Substitutions in a minibinder against a stress responsive protein

The starting design was an 87-residue minibinder that rested two helices and its C-terminal tail against a stress responsive protein from Oceanospirillales.

Target sequence: MIRHVVLFKVRPEVAAADFNILMQEIADLESSVSGFISFEHGPNQTPETRDQGYNYGFVLTLASWVDLDAYQNNSRHQITGAKLIAACNSNYDGLLVFDMEV

Starting design: RTFAEIVIAELENPTKESIMDILFILAHNKELRNKKIFDYMKKNKDKLRKVLEDDEDSLKEFDDVLEELSEYFKENPGGGGDAKPVA

Folding the sequences together gives this model.
């Protein structure tokens, strides 16, 4: 199984409700992406000070590396991905991606 | 399929929502601005504006973003990223 972890530096002017709409768009990909096991997301609620500005994140669990590749190439995901990048400070540099096999 | 091809396909059967999503993307991501997308939007301007015709704020945003893209591609005539916007 693959844990696809993405952390975001969401711009302060982006309303939480608007960003949650983007999270629902990722969740809805379950119907079109095989091997979509689970999706969890939320604001960074750490009491620690070592967040490096990442204020939001998700964990997407996929069955295999092939399923992750299909997710990344999915046309609807690319539109949502572009909106997520636009919602972050420094655009692409406002995202951190961490993929691990479990 | 490239991101530009995905966007153009969305704009072939546009909705208000899909047009406004593309405007948001292009307004905030210089690296996703692609000349093919801009040329398609210019060529199909009347069709796209007709989808937005009952929403003054959306029409204003459409016109503002098109003007911004026009200025951008004057300074970047061969411009256009091939970045794949994944998250």
């Amino acid at each position: 199984m693959i844990r696809h972890v993405v952390l975001f530096k969401v711009r302060p002017e982006v309303a939480a409700a608007d960003f949650n709409i983007l999270m629902q768009e990722i969740a809805d990909l379950e119907s079109s992406v095989s091997g979509f096991i689970s999706f969890e997301h939320g604001p960074n609620q750490t009491p620690e000070t070592r967040d490096q500005g990442y204020n939001y994140g998700f964990v997407l669990t996929l069955a295999s590396w092939v399923d992750l590749d299909a997710y990344q190439n999915n046309s609807r995901h690319q539109i949502t991905g572009a909106k997520l990048i636009a919602a972050c400070n420094s655009n692409y540099d406002g995202l951190l991606v961490f993929d691990m096999e479990v | 399929r490239t991101f530009a091809e995905i966007v153009i396909a969305e704009l072939e059967n546009p909705t208000k929502e899909s047009i406004m999503d593309i405007l948001f993307i292009l307004a905030h991501n210089k690296e996703l601005r692609n000349k093919k997308i801009f040329d398609y939007m210019k060529k199909n301007k009347d069709k796209l504006r007709k989808v937005l015709e009952d929403d003054e704020d959306s029409l204003k945003e459409f016109d503002d973003v098109l003007e911004e893209l026009s200025e951008y591609f004057k300074e970047n005539p061969g411009g256009g990223g091939d970045a794949k916007p994944v998250a």

All structures and effects described here came from computation rather than experiment.

The binder's first helix laid Phe3 and Ile6 against the target helix running from Ser75 through Ala82. Its second helix continued along that surface with Phe24, Ile25 and His28, while its Asp21 formed a salt bridge with target Lys83. At the end of the tail, the backbone of binder Ala87 hydrogen-bonded to target His4, Tyr71 and His77. Each variant was made from the working design, meaning the best so far, and compared with it.

For Glu31Pro, the model expected binding to hold about steady. The binder's loop glutamate had packed on target Tyr92, whereas proline found no stable contact. That packing therefore seemed dispensable, and the starting design remained the working design.

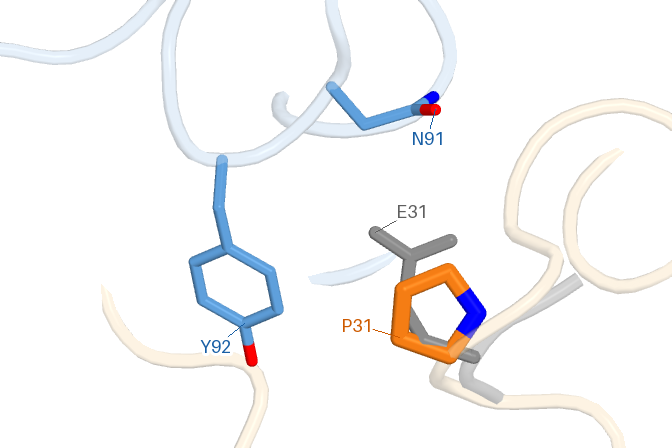
Glu31Pro near target Asn91 and Tyr92, with the old side chain gray, the new one orange and target residues blue. The close-ups each come from a single predicted structure, whose polar contacts are dashed; the text counts only contacts that most of the models share.

Predicted affinity after His28Asn turned out much the same. On the binder's second helix, asparagine kept histidine's packing on target Ala86 and backbone hydrogen bond to Asn91, and added a hydrogen bond to Arg11. The extra bond brought no evident benefit, and histidine stayed.

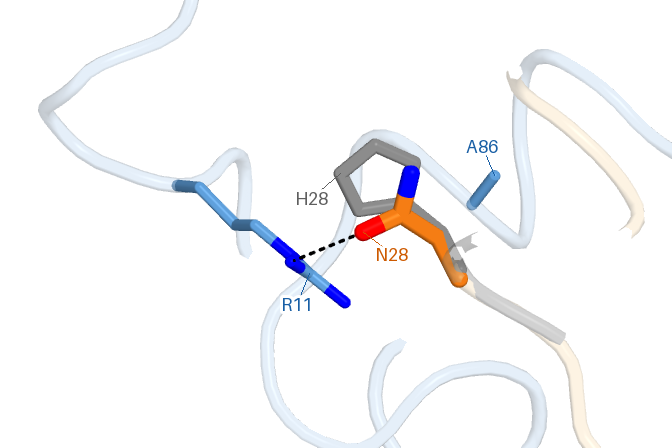
His28Asn with target Arg11 and Ala86.

Against the working design, Ala87Gly was predicted to leave binding essentially unchanged. The terminal hydrogen bonds to target His4, Tyr71 and His77 survived, as suits bonds made by the backbone. A few contacts formed elsewhere, while binder Val86 lost its packing. Alanine was retained.

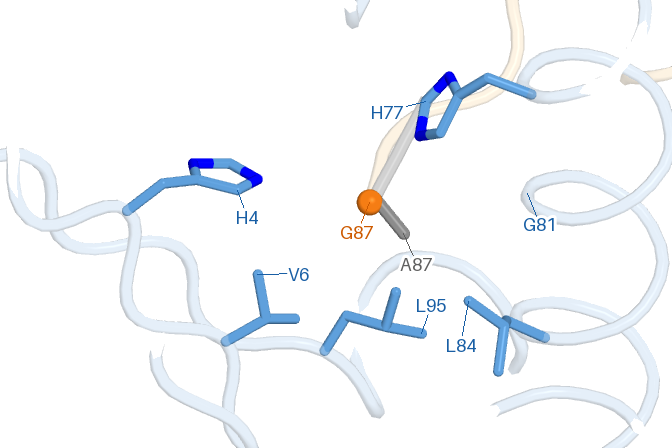
Ala87Gly among target His4, Val6, His77, Gly81, Leu84 and Leu95.

For Val86Tyr, the model expected binding to rise. In the binder's tail, valine had packed on target Gln72 and His77. Tyrosine packed on Gln72 and hydrogen-bonded to Asn73, so a long ring with a polar tip apparently suited this pair of amides. Binder Lys84 meanwhile gave up target Asn73 and Gln78 for a backbone hydrogen bond to Tyr92. This variant became the working design.

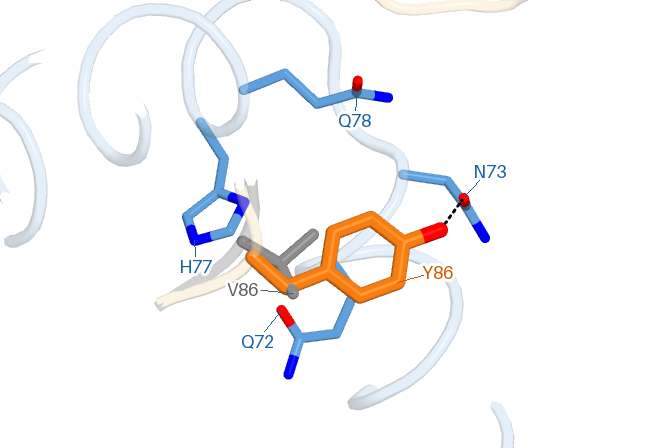
Val86Tyr with target Gln72, Asn73, His77 and Gln78.

Computed affinity following Ala87Val came out about level. Valine kept the terminal backbone bonds, added one to target Gln72, and entered a hydrophobic pocket lined by target Val6, Phe8, Phe58, Gly81, Leu84, Ile85 and Leu95. The contacts did not explain why so much new packing gained nothing. The substitution was not carried forward.

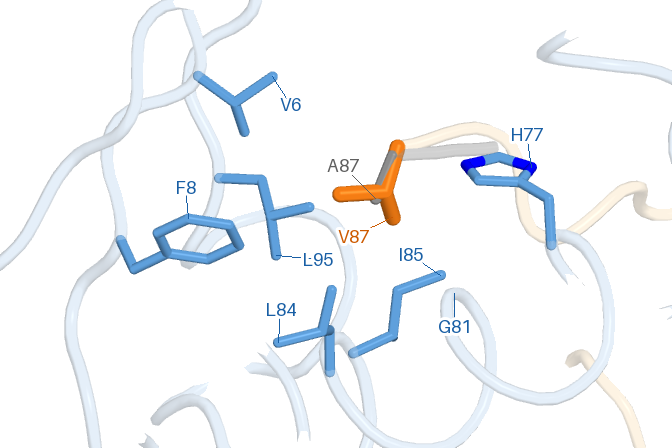
Ala87Val among target Val6, Phe8, His77, Gly81, Leu84, Ile85 and Leu95.

Glu10Trp was predicted to make a poorer binder. In the working design, this glutamate on the first helix formed a salt bridge with target Arg76, while tryptophan made no lasting contact. The bulky ring presumably offered nothing to replace the charge pairing, and glutamate stayed.

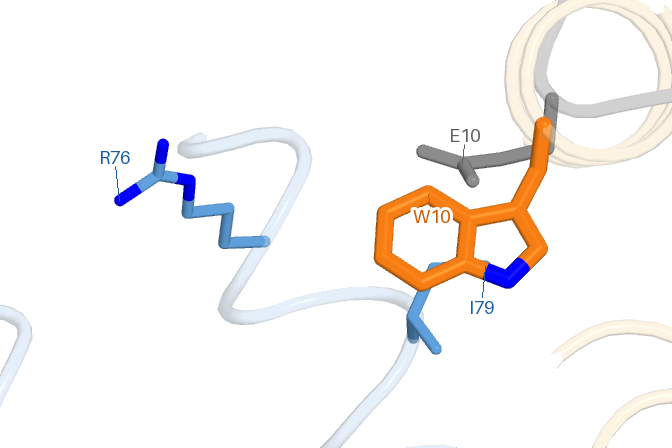
Glu10Trp near target Arg76 and Ile79.

For Thr2Ile together with Ala87Gly, the model expected binding to fall sharply. Near the binder's N-terminus, threonine had only grazed target Gln78, and isoleucine had no stable partner. Glycine kept the terminal backbone bonds. Binder Lys84 and Pro85 gained contacts, but Tyr86 lost its hold on target Gln72 and Asn73. Glycine had been harmless before Tyr86 arrived, so the cause could have been isoleucine, glycine's new neighbor, or both. Neither substitution was kept.

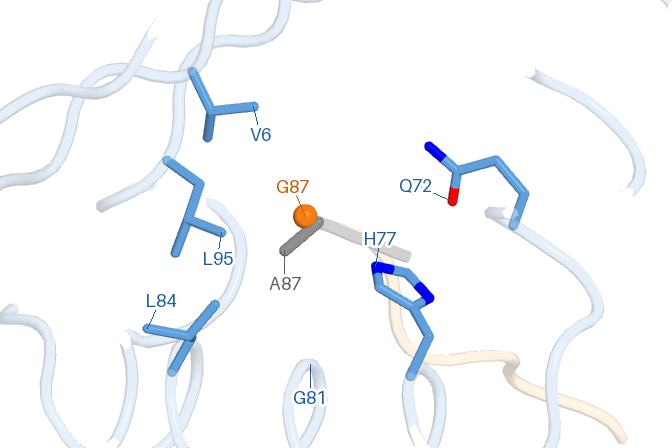
Ala87Gly among target Val6, Gln72, His77, Gly81, Leu84 and Leu95.

Predicted affinity following Asp21Asn and Lys84Val turned out far lower. Asparagine still packed on target Lys83 but, being uncharged, lost the salt bridge. In the tail, valine preserved lysine's backbone bond to target Tyr92. The broken charge pair was a plausible cause, although the two effects could not be separated, and the pair was discarded.

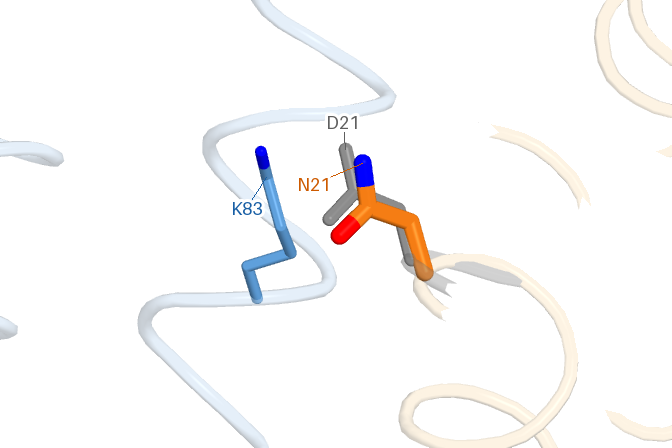
Asp21Asn beside target Lys83.

Against the working design, Thr2Gly with Tyr86His was predicted to weaken binding. Glycine, like threonine, only brushed target Gln78. Histidine packed on target Gln72 but lacked tyrosine's hydrogen bond to Asn73. That loss may have mattered, though a contribution from glycine could not be excluded. Both were set aside.

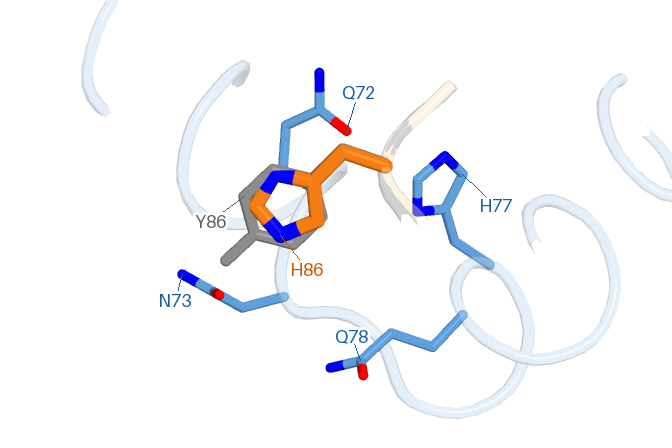
Tyr86His with target Gln72, Asn73, His77 and Gln78.

For Tyr86Asn alone, the model expected binding to fall. Packing on target Gln72 again remained while the bond to Asn73 disappeared. Polarity was evidently not enough: valine, histidine and asparagine all missed that bond, suggesting that tyrosine's reach mattered. Tyrosine stayed.

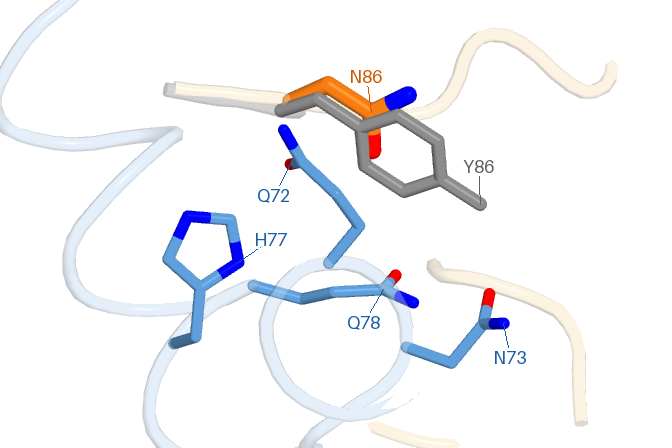
Tyr86Asn with target Gln72, Asn73, His77 and Gln78.

Computed affinity after Ile25Ser was much lower. From the binder's second helix, isoleucine had packed on target Ala82 and Lys83, which serine scarcely reached. An alanine methyl and a lysine's carbon chain form a nonpolar surface, probably ill served by a small hydroxyl side chain. Extra packing by binder Tyr86 did not compensate, and isoleucine was retained.

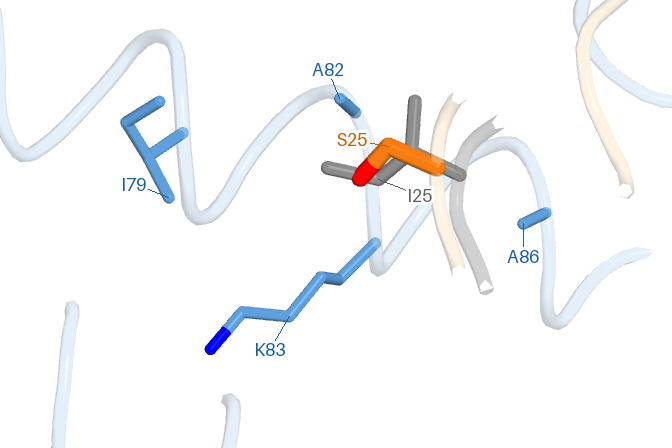
Ile25Ser facing target Ile79, Ala82, Lys83 and Ala86.

Lys84Met was predicted to leave the design a weaker binder. Both residues made the same backbone hydrogen bond from the tail to target Tyr92, so the contacts gave no explanation. Lysine stayed, and the result cautioned against blaming the earlier Asp21Asn and Lys84Val loss on the salt bridge alone.

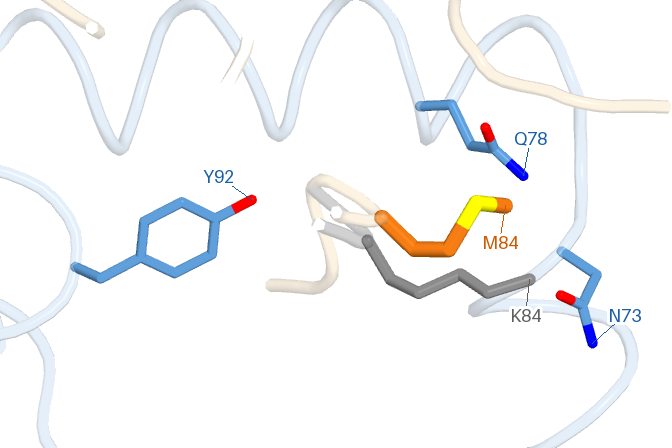
Lys84Met near target Asn73, Gln78 and Tyr92.

For Ala87Met, the model expected binding to drop. Methionine kept alanine's backbone bonds and added packing on target Phe8, Gly81, Leu84, Ile85 and Leu95. Since valine had entered this pocket without penalty, the longer, more flexible chain may have fitted awkwardly. It was not adopted.

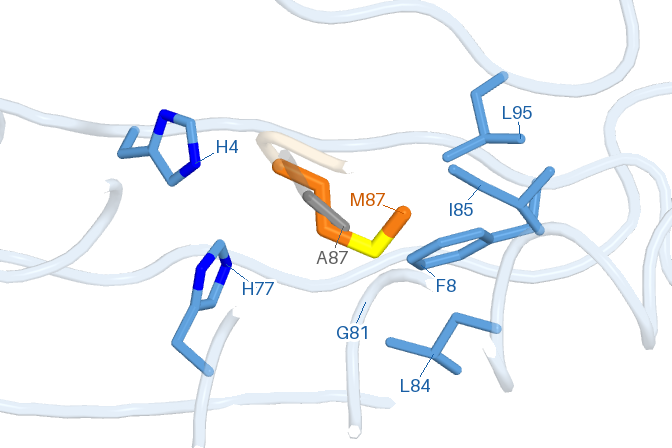
Ala87Met among target His4, Phe8, His77, Gly81, Leu84, Ile85 and Leu95.

Predicted affinity following His28Arg was about unchanged. Arginine lost the packing that histidine by now made on target Arg11, but kept the contact with Ala86 and the backbone bond to Asn91. All residues tried here shared those last features, which may explain the position's tolerance. Histidine remained.

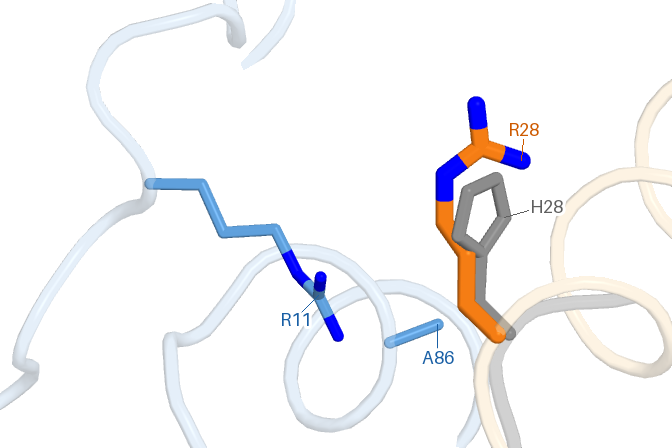
His28Arg with target Arg11 and Ala86.

Val7Leu with Glu31His was predicted to bind about as well as the working design. On the first helix, leucine, like valine, hardly met target Ile79. Histidine kept glutamate's packing on target Tyr92 and extended it to Asn91, while binder Phe3 and Tyr86 picked up contacts. These additions gave no net advantage, and neither substitution was kept.

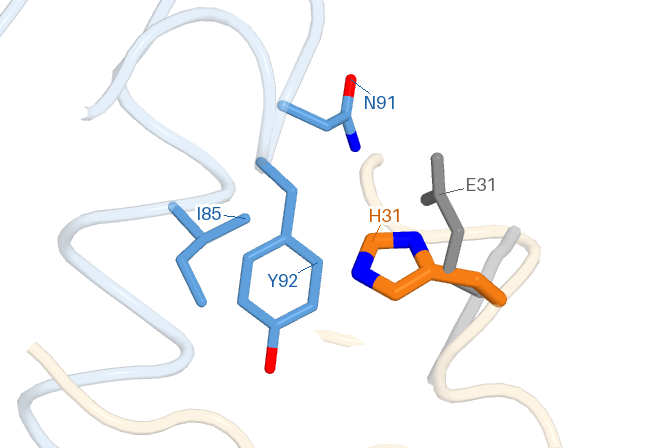
Glu31His near target Ile85, Asn91 and Tyr92.

For Phe3His, the model expected binding to fall steeply. Phenylalanine, at the start of the first helix, had packed on target Gln78 and Ala82. Histidine made only glancing contact with these and Ile79. A smaller, more polar ring apparently could not cover this patch, so phenylalanine stayed.

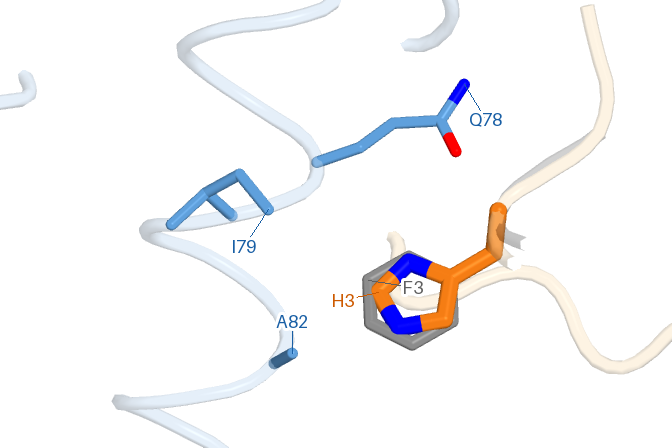
Phe3His facing target Gln78, Ile79 and Ala82.

Computed affinity following Asn29Ala turned out higher. This loop residue, just after the second helix, packed on target Ala86 both before and after. Its starting hydrogen bond to the backbone of target Ala82 was already absent from the working design. With alanine, binder His28 gained a backbone hydrogen bond to target Arg11, and binder Leu32 packed on target Ile85. Trimming an underused amide may have let the loop settle closer. This variant became the working design.

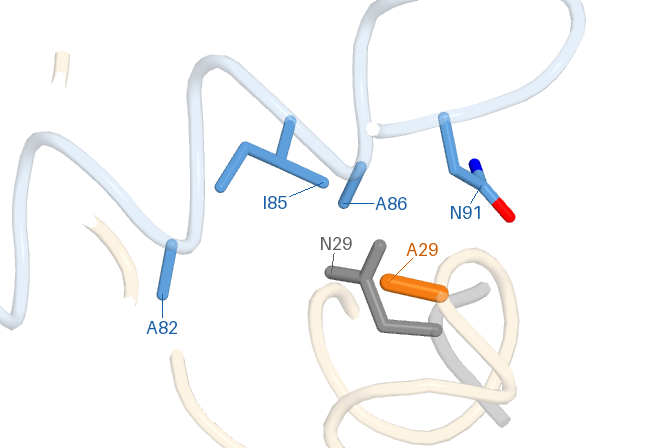
Asn29Ala with target Ala82, Ile85, Ala86 and Asn91.

Against that new working design, Phe3Ser was predicted to make a far poorer binder. The ring's packing on target Ala82 vanished, and serine merely skimmed Gln78. Contacts shifted elsewhere too, including the loss of binder Leu32's packing on target Ile85. As with histidine, the result pointed to a need for hydrophobic bulk, and phenylalanine was retained.

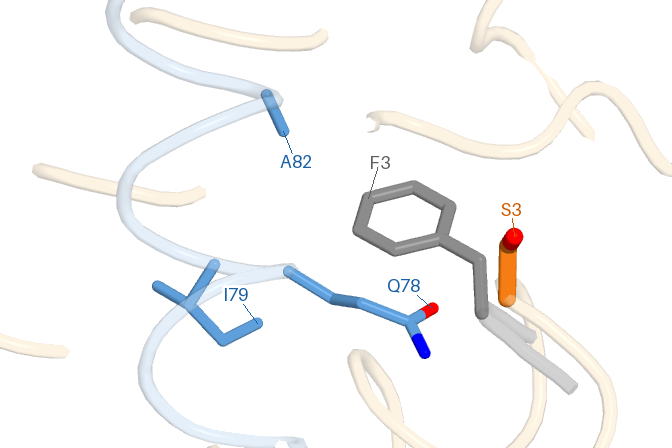
Phe3Ser facing target Gln78, Ile79 and Ala82.

For Glu31Pro combined with Ala87Val, the model expected binding to rise. Proline now packed on target Asn91 and Tyr92, where glutamate had met only Tyr92. Valine kept the terminal backbone bonds and packed on target Phe8, Phe58, Gly81, Leu84, Ile85 and Leu95. Each had been neutral alone in an earlier design, so the gain may have depended on their pairing or on the substitutions adopted since. Both were carried forward.

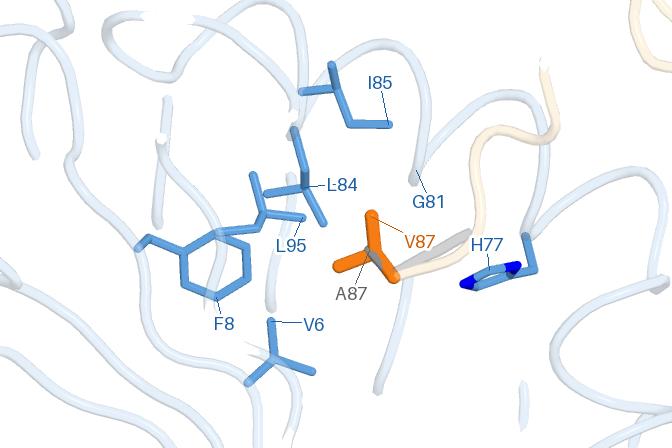
Ala87Val among target Val6, Phe8, His77, Gly81, Leu84, Ile85 and Leu95.

That variant was the best overall, carrying Asn29Ala, Glu31Pro, Val86Tyr and Ala87Val. It was predicted to bind far better than the starting design, and its interface was modelled with confidence.

Final design: RTFAEIVIAELENPTKESIMDILFILAHAKPLRNKKIFDYMKKNKDKLRKVLEDDEDSLKEFDDVLEELSEYFKENPGGGGDAKPYV

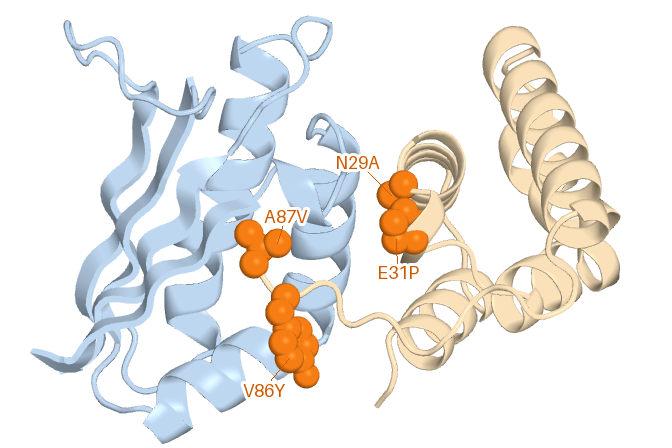
The final complex, with the target pale blue, the binder pale orange and side chains that differ from the start as orange spheres.

For this target, the predictions favored hydrophobic cover of the helix from Gln78 to Ala86. Binder Phe3 and Ile25 carried much of that load, and smaller polar replacements were very costly. Binder Ile6 and Phe24 packed alongside them but were never varied. Acidic residues facing the target's basic ones also appeared useful: Glu10 opposite Arg76 and, less certainly, Asp21 opposite Lys83. In the binder's middle loop, the predictions favored a small alanine at 29 and, in combination with Val87, proline at 31, while position 28 accepted several polar side chains.

In the binder's tail, they favored lysine at 84, a tyrosine at 86 able to reach target Asn73, and a terminal residue whose backbone bonded to target His4, Tyr71 and His77. A compact valine suited the adjoining pocket in the final design. The choices to avoid were methionine at 84 or 87, shorter side chains at 86, tryptophan at 10, and small or polar residues at 3 and 25.